Substitutions in a minibinder designed against a DUF4287 domain-containing protein

The target is a DUF4287 domain-containing protein from an Actinomycetota bacterium.

Target sequence: MATKKKSQLARKPERSAHFPAIEKKHGKPVSHWLKLLAPLRGRPYTEQMALLQGRHRFSRNHANAVVMYFRGSKSSRRVSTLAEFIAQCPGERGATIKKIFAVARKSHPDARVVIAWNQPMLKVGDHYIFGVSATKDYLLFGIWNQDVHKQLANRFTGLMQLKKTVRLPADWKVDTKLLNDIVRLSVGARR

Starting binder sequence: MDIDFEKYDIDDEEDVEELKTIVKSYDIEAVMDYMDSDEFYDEYDDNNGIIFFILMLVMEVLD

Predicted complex (target, then binder):
């Protein structure tokens, strides 16, 4: 592991932290760019990005910071840990997600919870096993390995949106045997 | 990358098959790298359902 310790102060940086560099590079205050975006309020993100990137040669990163600030997002909401993800997902949804990972890790202590694509994932070695996400009302659950998903698909009680994505109620009674089978079969299949 | 994922209804089988075809037309590792960018997350951050669905769809294409 790199020896650099993660700072609590930098976990979700403010969009405005980018503004000094933007103002230096483009020679105008960010207020100028916000005024330029104003006629595009309510328009798609990609249209707003195209104004800054296409017509004013902003880097994608700089354009994103200004556009997101314009849209009312003052800080990035990306997370780095399961705890941070659950903090954005309180109540039954978060409790169930926490229990899903706790159950899986209890039976497989070499498993780790990581954030990948801003979603909490169970990982063993270099292999993702499953991921969990949440909407406002329910959970999304997905087995990484397609063959393992096919073998176990009939064990889920939730609505199936795709073969790999299962909708679970926010208060889903965590199925320990199913989670253990998922991890066991996924680890066995990675060869 | 020029895909508007929000125009597709993930509960509509025809839309899902169209979306799979579109995703297959790209280099899959490039799609996965794009999906791990701040810009992608910020574009779709109010819709964790679509983000997770697209991630699982991309994994299906990889077989």
């Amino acid at each position: 592991m790199a020896t650099k310790k993660k700072s609590q102060l930098a976990r979700k940086p403010e969009r405005s932290a980018h503004f000094p560099a933007i103002e230096k590079k483009h020679g105008k205050p960010v207020s100028h760019w916000l005024k330029l975006l104003a006629p595009l309020r309510g328009r798609p993100y990609t249209e707003q990005m195209a104004l800054l990137q296409g017509r004013h040669r902003f880097s994608r990163n700089h354009a994103n910071a200004v556009v997101m600030y314009f849209r009312g997002s003052k800080s990035s909401r990306r997370v780095s840990t399961l705890a941070e993800f659950i903090a954005q997902c309180p109540g039954e949804r978060g409790a169930t997600i926490k229990k899903i990972f706790a159950v899986a890790r209890k039976s497989h202590p070499d498993a780790r919870v990581v954030i990948a694509w801003n979603q909490p994932m169970l990982k063993v070695g270099d292999h993702y096993i499953f991921g969990v996400s949440a909407t406002k009302d329910y959970l999304l659950f997905g087995i990484w390995n397609q063959d393992v998903h096919k073998q176990l698909a009939n064990r889920f009680t939730g609505l199936m949106q795709l073969k790999k994505t299962v909708r679970l109620p926010a208060d889903w009674k965590v199925d320990t045997k199913l989670l253990n089978d998922i991890v066991r079969l996924s680890v066995g299949a990675r060869r | 990358m020029d895909i508007d994922f929000e125009k597709y209804d993930i509960d509509d089988e025809e839309d899902v098959e169209e979306l799979k075809t579109i995703v297959k037309s790209y280099d899959i590792e490039a799609v996965m790298d794009y999906m791990d960018s701040d810009e992608f997350y910020d574009e779709y951050d109010d819709n964790n359902g679509i983000i997770f669905f697209i991630l699982m769809l991309v994994m299906e294409v990889l077989d």

All structures and binding changes described here are computed predictions, not experimental observations.

Step 1 introduces p.Asp11Asn and p.Asp38Ala into the starting binder, which serves as the baseline until bettered. On this prediction, the pair would make binding much weaker. Binder loop residue Asp11 has no steady contact, whereas Asp38 in helix 3 forms a salt bridge with target Arg78. Alanine cannot form that bridge, a plausible cost, although the variant yields no reliable pose.

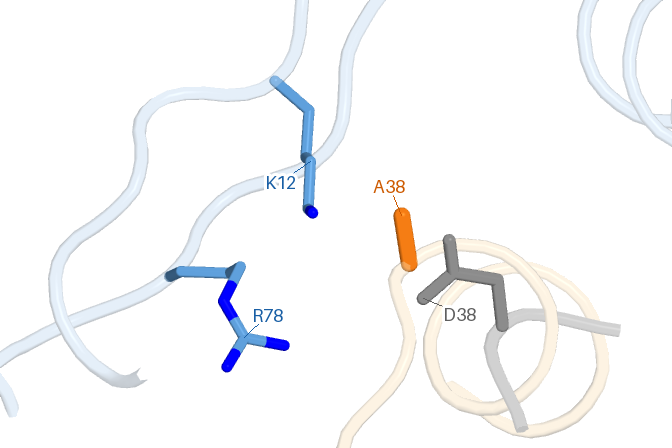
The p.Asp38Ala site with target Lys12 and Arg78; close-ups show old side chains in gray, new ones in orange and target residues in blue. In every panel, a dashed line is a polar contact in that particular model; the discussion ignores those that don't recur across predictions.

In step 2, engineered into the baseline, p.Asp11Gln and p.Ile51Thr loosen predicted binding. Binder Ile51 in helix 4 only grazes target Trp117 and Gln119, and the variant's placement is uncertain. The pair removes a charge and a hydrophobic side chain, but these sparse contacts do not explain the decline.

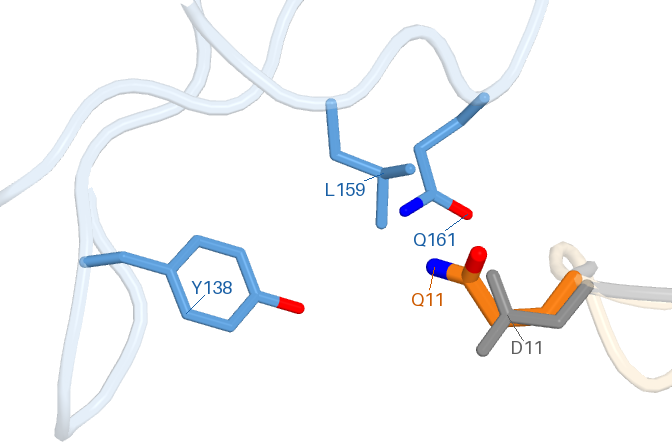
The p.Asp11Gln site, overlaid on the earlier pose, with target Tyr138, Leu159 and Gln161.

In step 3, the p.Met32Ala and p.Glu60Arg form is predicted to grip the target far less tightly. Binder Met32 in helix 2 rests against target Trp117, and Glu60 in helix 4 against target Lys164. No dependable pose emerges, but alanine would offer less packing surface, and arginine could repel the lysine.

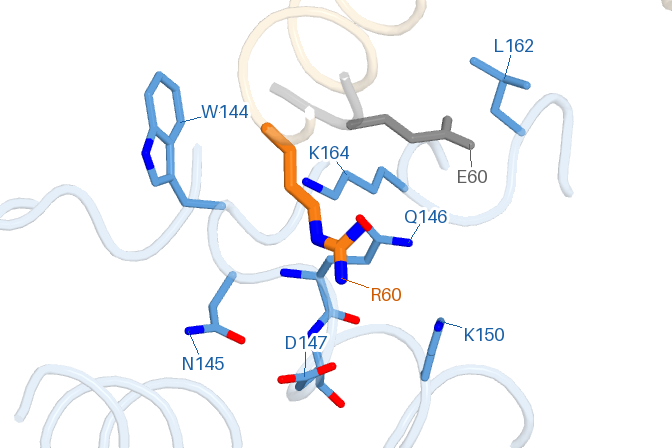
The p.Glu60Arg site, overlaid on the earlier pose, with target residues including Trp144 and Lys164.

Step 4 combines p.Ser37Gln and p.Leu55Phe, which on this prediction would weaken binding. Binder Ser37, in a loop, only brushes target Arg78, while Leu55 in helix 4 lies against target Trp117. Phenylalanine may fit there less well than leucine, though the variant's position is unresolved.

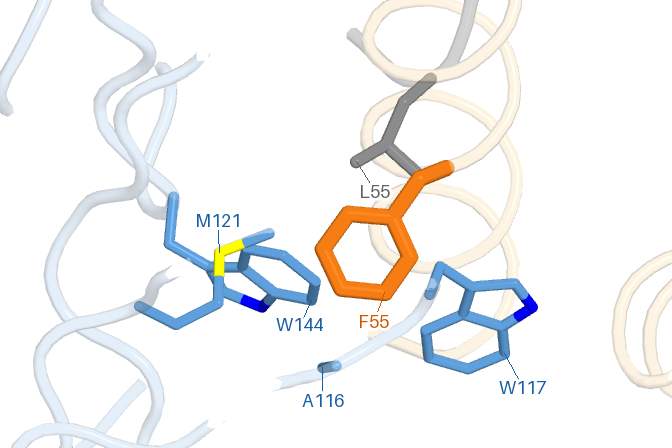
The p.Leu55Phe site with target Ala116, Trp117, Met121 and Trp144.

Introduced in step 5, p.Glu39Asp and p.Asp63Tyr loosen modelled binding. Binder Glu39 in helix 3 meets target Arg60 and Asn64, and the terminal Asp63 scarcely reaches target Gln146. Aspartate keeps the charge at position 39 but shortens its reach, which may matter; no trustworthy pose is available to check.

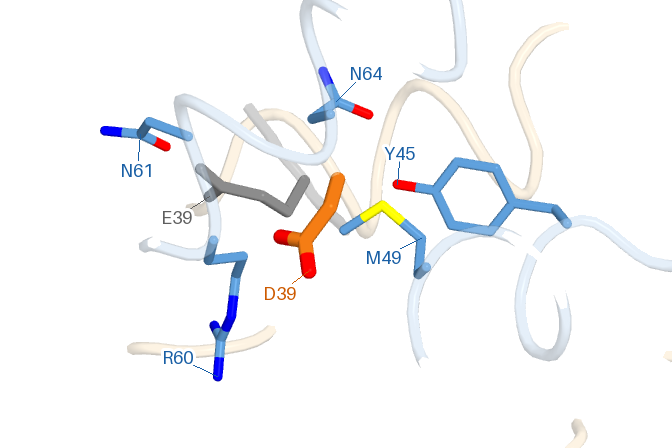
The p.Glu39Asp site with target residues including Tyr45, Arg60 and Asn64.

In step 6, the p.Glu43Arg and p.Met59His form is predicted to grip more tightly, and it becomes the baseline. Binder Arg43 in helix 3 keeps the packing against target Tyr45, despite a nearby like charge on target Arg71. Binder His59 in helix 4 retains contact with target Trp144 and adds Lys164. The pose also shifts: binder Asp42 gains salt bridges to target Arg60 and Arg78, while binder Asp36 and Asp38 lose theirs to Arg78. Neither substitution can be credited alone.

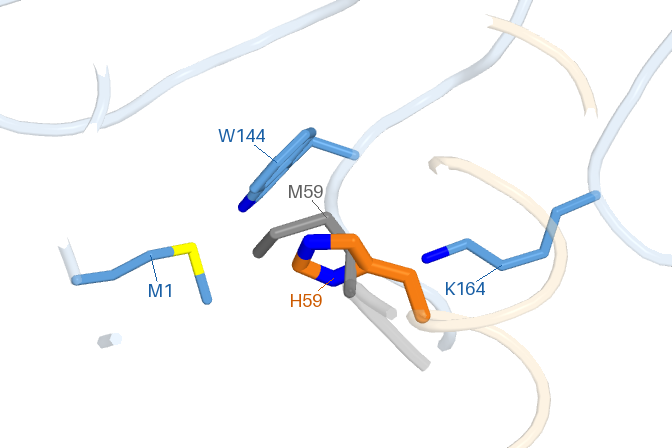
The p.Met59His site with target Met1, Trp144 and Lys164.

Step 7 applies p.Tyr41Phe and p.Gly49Pro, which on this prediction would make binding much weaker. Binder Tyr41 in helix 3 sits against target Arg78 and Asn118, and Gly49, early in helix 4, skims target Ser133, Ala134 and Leu140. The variant cannot be placed reliably. Phenylalanine removes a hydroxyl, and proline's rigid ring could strain this close approach.

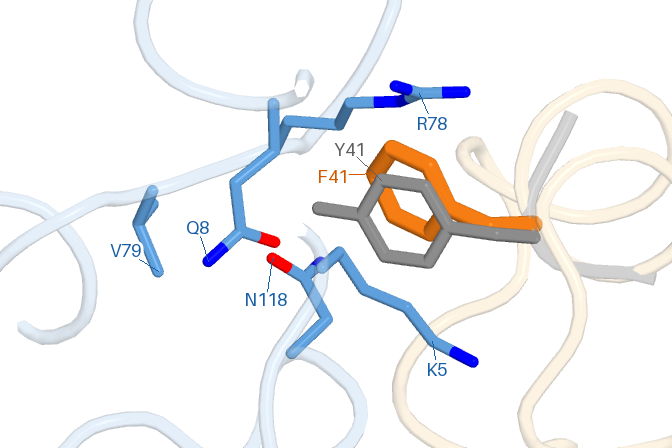
The p.Tyr41Phe site, overlaid on the earlier pose, with target residues including Arg78 and Asn118.

Engineered into the baseline in step 8, p.Val16Ile and p.Asp45Gln greatly tighten predicted binding, and both are carried forward. In binder helix 1, the larger Ile16 reaches target Leu162, which Val16 no longer steadily touches after step 6. In a binder loop, Asp45 bridges to target Arg15 and Arg78; neutral Gln45 instead lies against target Met68 and Arg77 and hydrogen-bonds to Ser73. Binder Asp38 regains its bridge to target Arg78, and binder Glu39 replaces Asp42 in pairing with target Arg60. Added packing and rearranged charge pairs may both contribute.

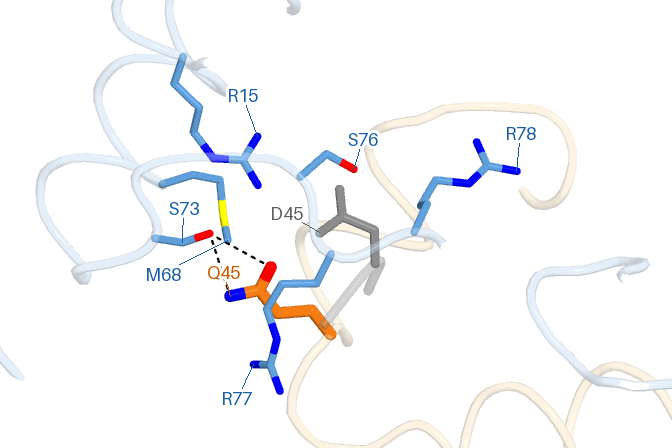
The p.Asp45Gln site with target residues including Met68, Ser73 and Arg77.

In step 9, the p.Asp12Thr and p.Asn48Gly form is expected to grip far less tightly. Binder loop position 12 has no steady contact before or after. Binder Asn48 in helix 4 hydrogen-bonds to target Gln119 and Ser133, whereas glycine only grazes the surface. Losing those bonds is a likely cause, and glycine may also destabilize the helix.

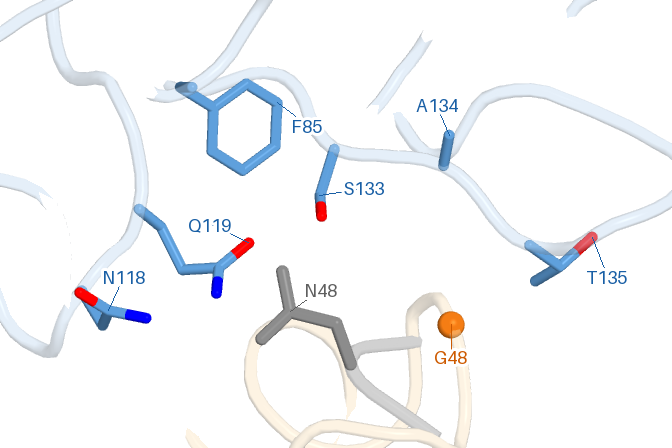
The p.Asn48Gly site with target residues including Gln119 and Ser133.

Step 10 pairs p.Phe52Leu with p.Glu60Asp, which on this prediction would weaken binding sharply. Binder Phe52 in helix 4 covers target strand residues Gln119, Gly131 to Ser133 and Leu140 to Gly142. Leucine loses Gln119 and Gly142, suggesting that it underfills this broad patch. The shorter binder Asp60 also trades a salt bridge with target Lys163 for one with Lys164.

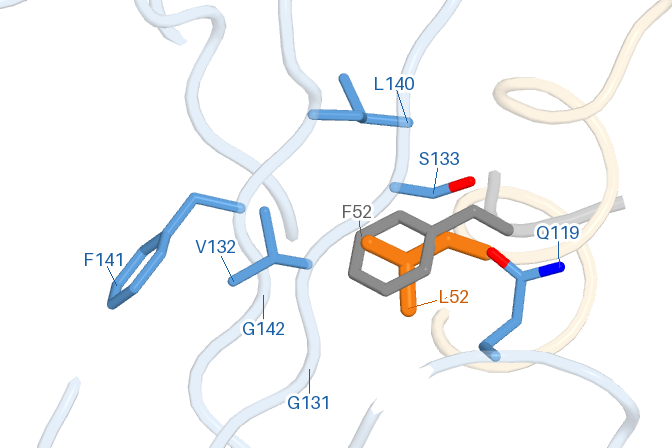
The p.Phe52Leu site with target Gln119, Gly131 to Ser133 and Leu140 to Gly142.

Introduced together in step 11, p.Gly49Pro and p.Phe52Leu greatly loosen computed binding. No reliable pose results. Both binder positions face the target strands around Ser133 and Leu140, so a stiffer backbone and a smaller side chain may disturb the same contact area.

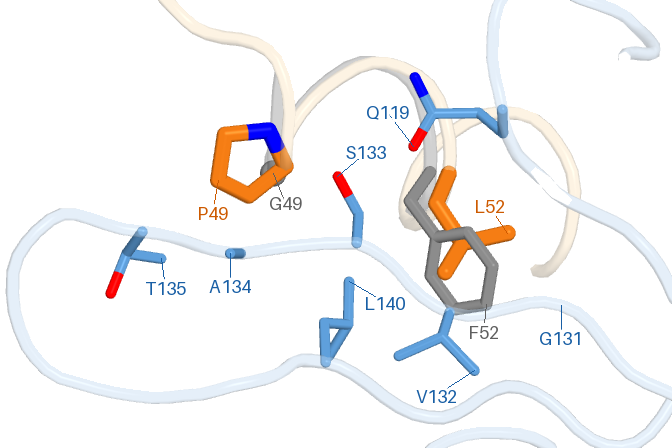
The p.Phe52Leu and p.Gly49Pro sites with target residues including Ser133 and Leu140.

In step 12, the p.Gly49Pro and p.Leu55Ala form is predicted to hold the target much less tightly. Binder Leu55 contacts both target Trp117 and Trp144 in this baseline, and alanine offers these rings little surface. With proline also present and the pose uncertain, the effects cannot be separated.

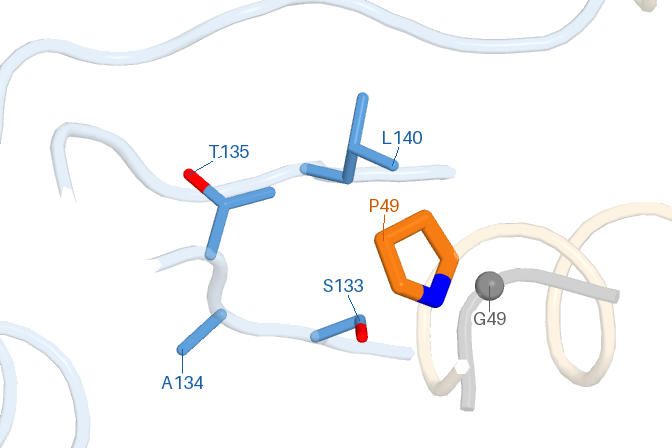
The p.Gly49Pro site with target Ser133, Ala134, Thr135 and Leu140.

Step 13 repeats p.Tyr41Phe and p.Gly49Pro on the current baseline; on this prediction, binding would again be much weaker. Binder Phe41 keeps target Arg78 and Asn118 but exchanges Trp117 for Arg77, while binder Pro49 presses against target Thr135 and Leu140. Binder Asp11 loses target Tyr138, and binder Gln45 its bond to target Ser73. The bulkier proline may unsettle the fit.

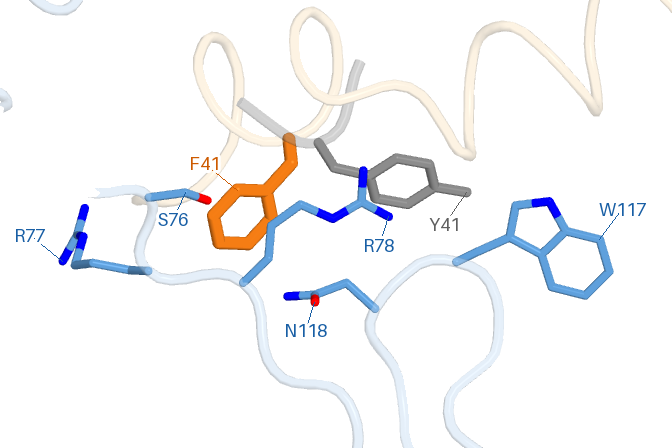
The p.Tyr41Phe site with target residues including Arg77, Arg78, Trp117 and Asn118.

Engineered into the baseline in step 14, p.Asp36Glu and p.Leu55Ala markedly loosen predicted binding. In binder helix 2, Glu36 gains a hydrogen bond involving backbone with target Arg78, where Asp36 has no steady contact. Binder Ala55 still touches both target tryptophans, but the pose shifts, and binder Asp11 loses target Tyr138 and Arg167. The shift may reflect settling around a smaller side chain.

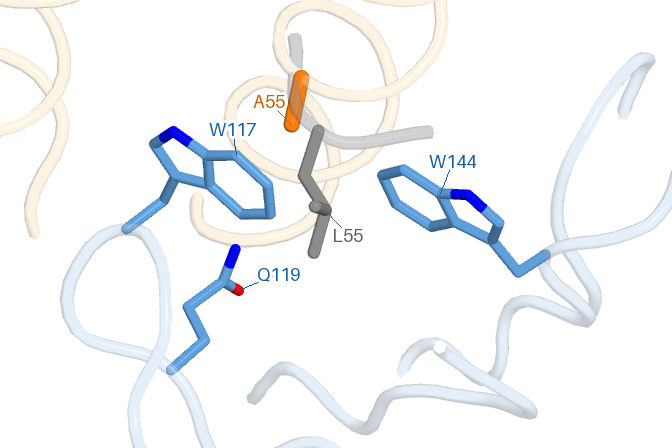
The p.Leu55Ala site with target Trp117, Gln119 and Trp144.

In step 15, the p.Asp42Ile and p.Met56Ala form is expected to grip far less tightly. Binder Asp42 in helix 3 bridges to target Arg15 and hydrogen-bonds to Asn64, neither of which an isoleucine side chain can do. Binder Met56 in helix 4 covers target Gly142, Trp144 and Lys164, a surface alanine would probably underfill. The variant has no dependable pose.

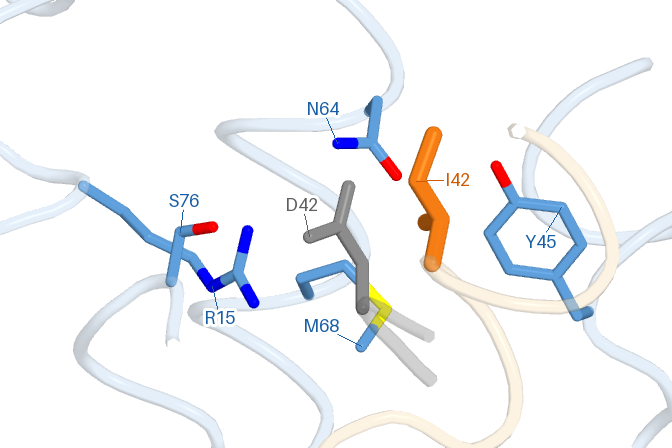
The p.Asp42Ile site with target residues including Arg15, Asn64 and Met68.

Step 16 combines p.Glu39Thr and p.Leu55Ser, which on this prediction would make binding much weaker. Binder Thr39 hydrogen-bonds to target Asn61 but gives up glutamate's bridge to Arg60 and contact with Tyr45. Binder Ser55 remains beside target Trp117 and Trp144, where a small polar group is probably a poor match. The pose shifts, again separating binder Asp11 from target Tyr138 and Arg167.

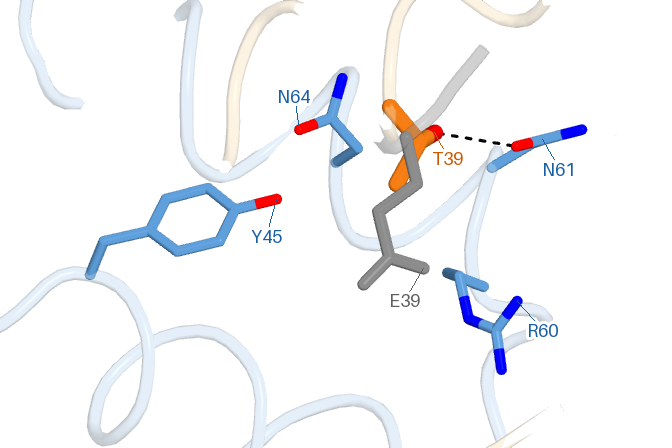
The p.Glu39Thr site with target Tyr45, Arg60, Asn61 and Asn64.

Introduced in step 17, p.Asp42Glu and p.His59Met greatly loosen modelled binding. In a shifted pose, binder Glu42 keeps the bridge to target Arg15 but swaps Asn64 and Met68 for Ser73 and Arg77. Binder Met59 still rests on target Trp144 and gains a backbone-mediated bond to Gln146, but lacks histidine's hydrogen bonds to Trp144 and Lys164. Preserving charge and packing thus seems insufficient without the same polar geometry.

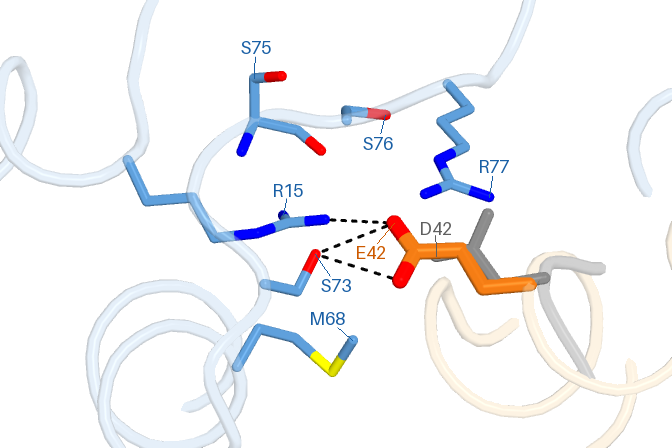
The p.Asp42Glu site, with the old binder overlaid on the new pose, beside target residues including Arg15, Ser73 and Arg77.

The best design comes from step 8 and carries p.Val16Ile, p.Glu43Arg, p.Asp45Gln and p.Met59His. Its interface is confidently modelled, and its predicted binding is far stronger than that of the starting binder.

Final binder sequence: MDIDFEKYDIDDEEDIEELKTIVKSYDIEAVMDYMDSDEFYDRYQDNNGIIFFILMLVHEVLD

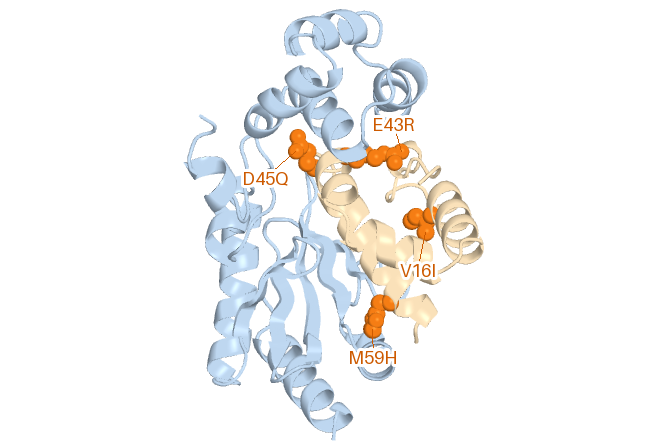
The final complex, with the target in pale blue, the binder in pale orange and side chains that differ from the start as orange spheres.

Because substitutions come in pairs, preferences at single positions remain inferences. The predictions favor substantial hydrophobic side chains on binder helix 4: Phe52 across the target strands, Leu55 against target Trp117 and Trp144, and Met56 beside Trp144. Binder Ile16 and Phe53 cover target Leu162. Around this core, they favor hydrogen-bonding residues at binder Asn48, Gln45 and His59, with Tyr41 against target Arg78 and Trp117 and Gly49 at the close approach to the strands.

The target's basic rim appears to suit acids of the appropriate length, with binder Asp11, Asp38, Glu39, Asp42 and Glu60 meeting target Arg167, Arg78, Arg60, Arg15 and Lys163, respectively. More negative charge is not always favored, since the best design replaces acids at binder positions 43 and 45. The predictions argue against proline at binder position 49, glycine at 48, smaller side chains at 52, 55 and 56, and changes to the charge or reach of the paired acids.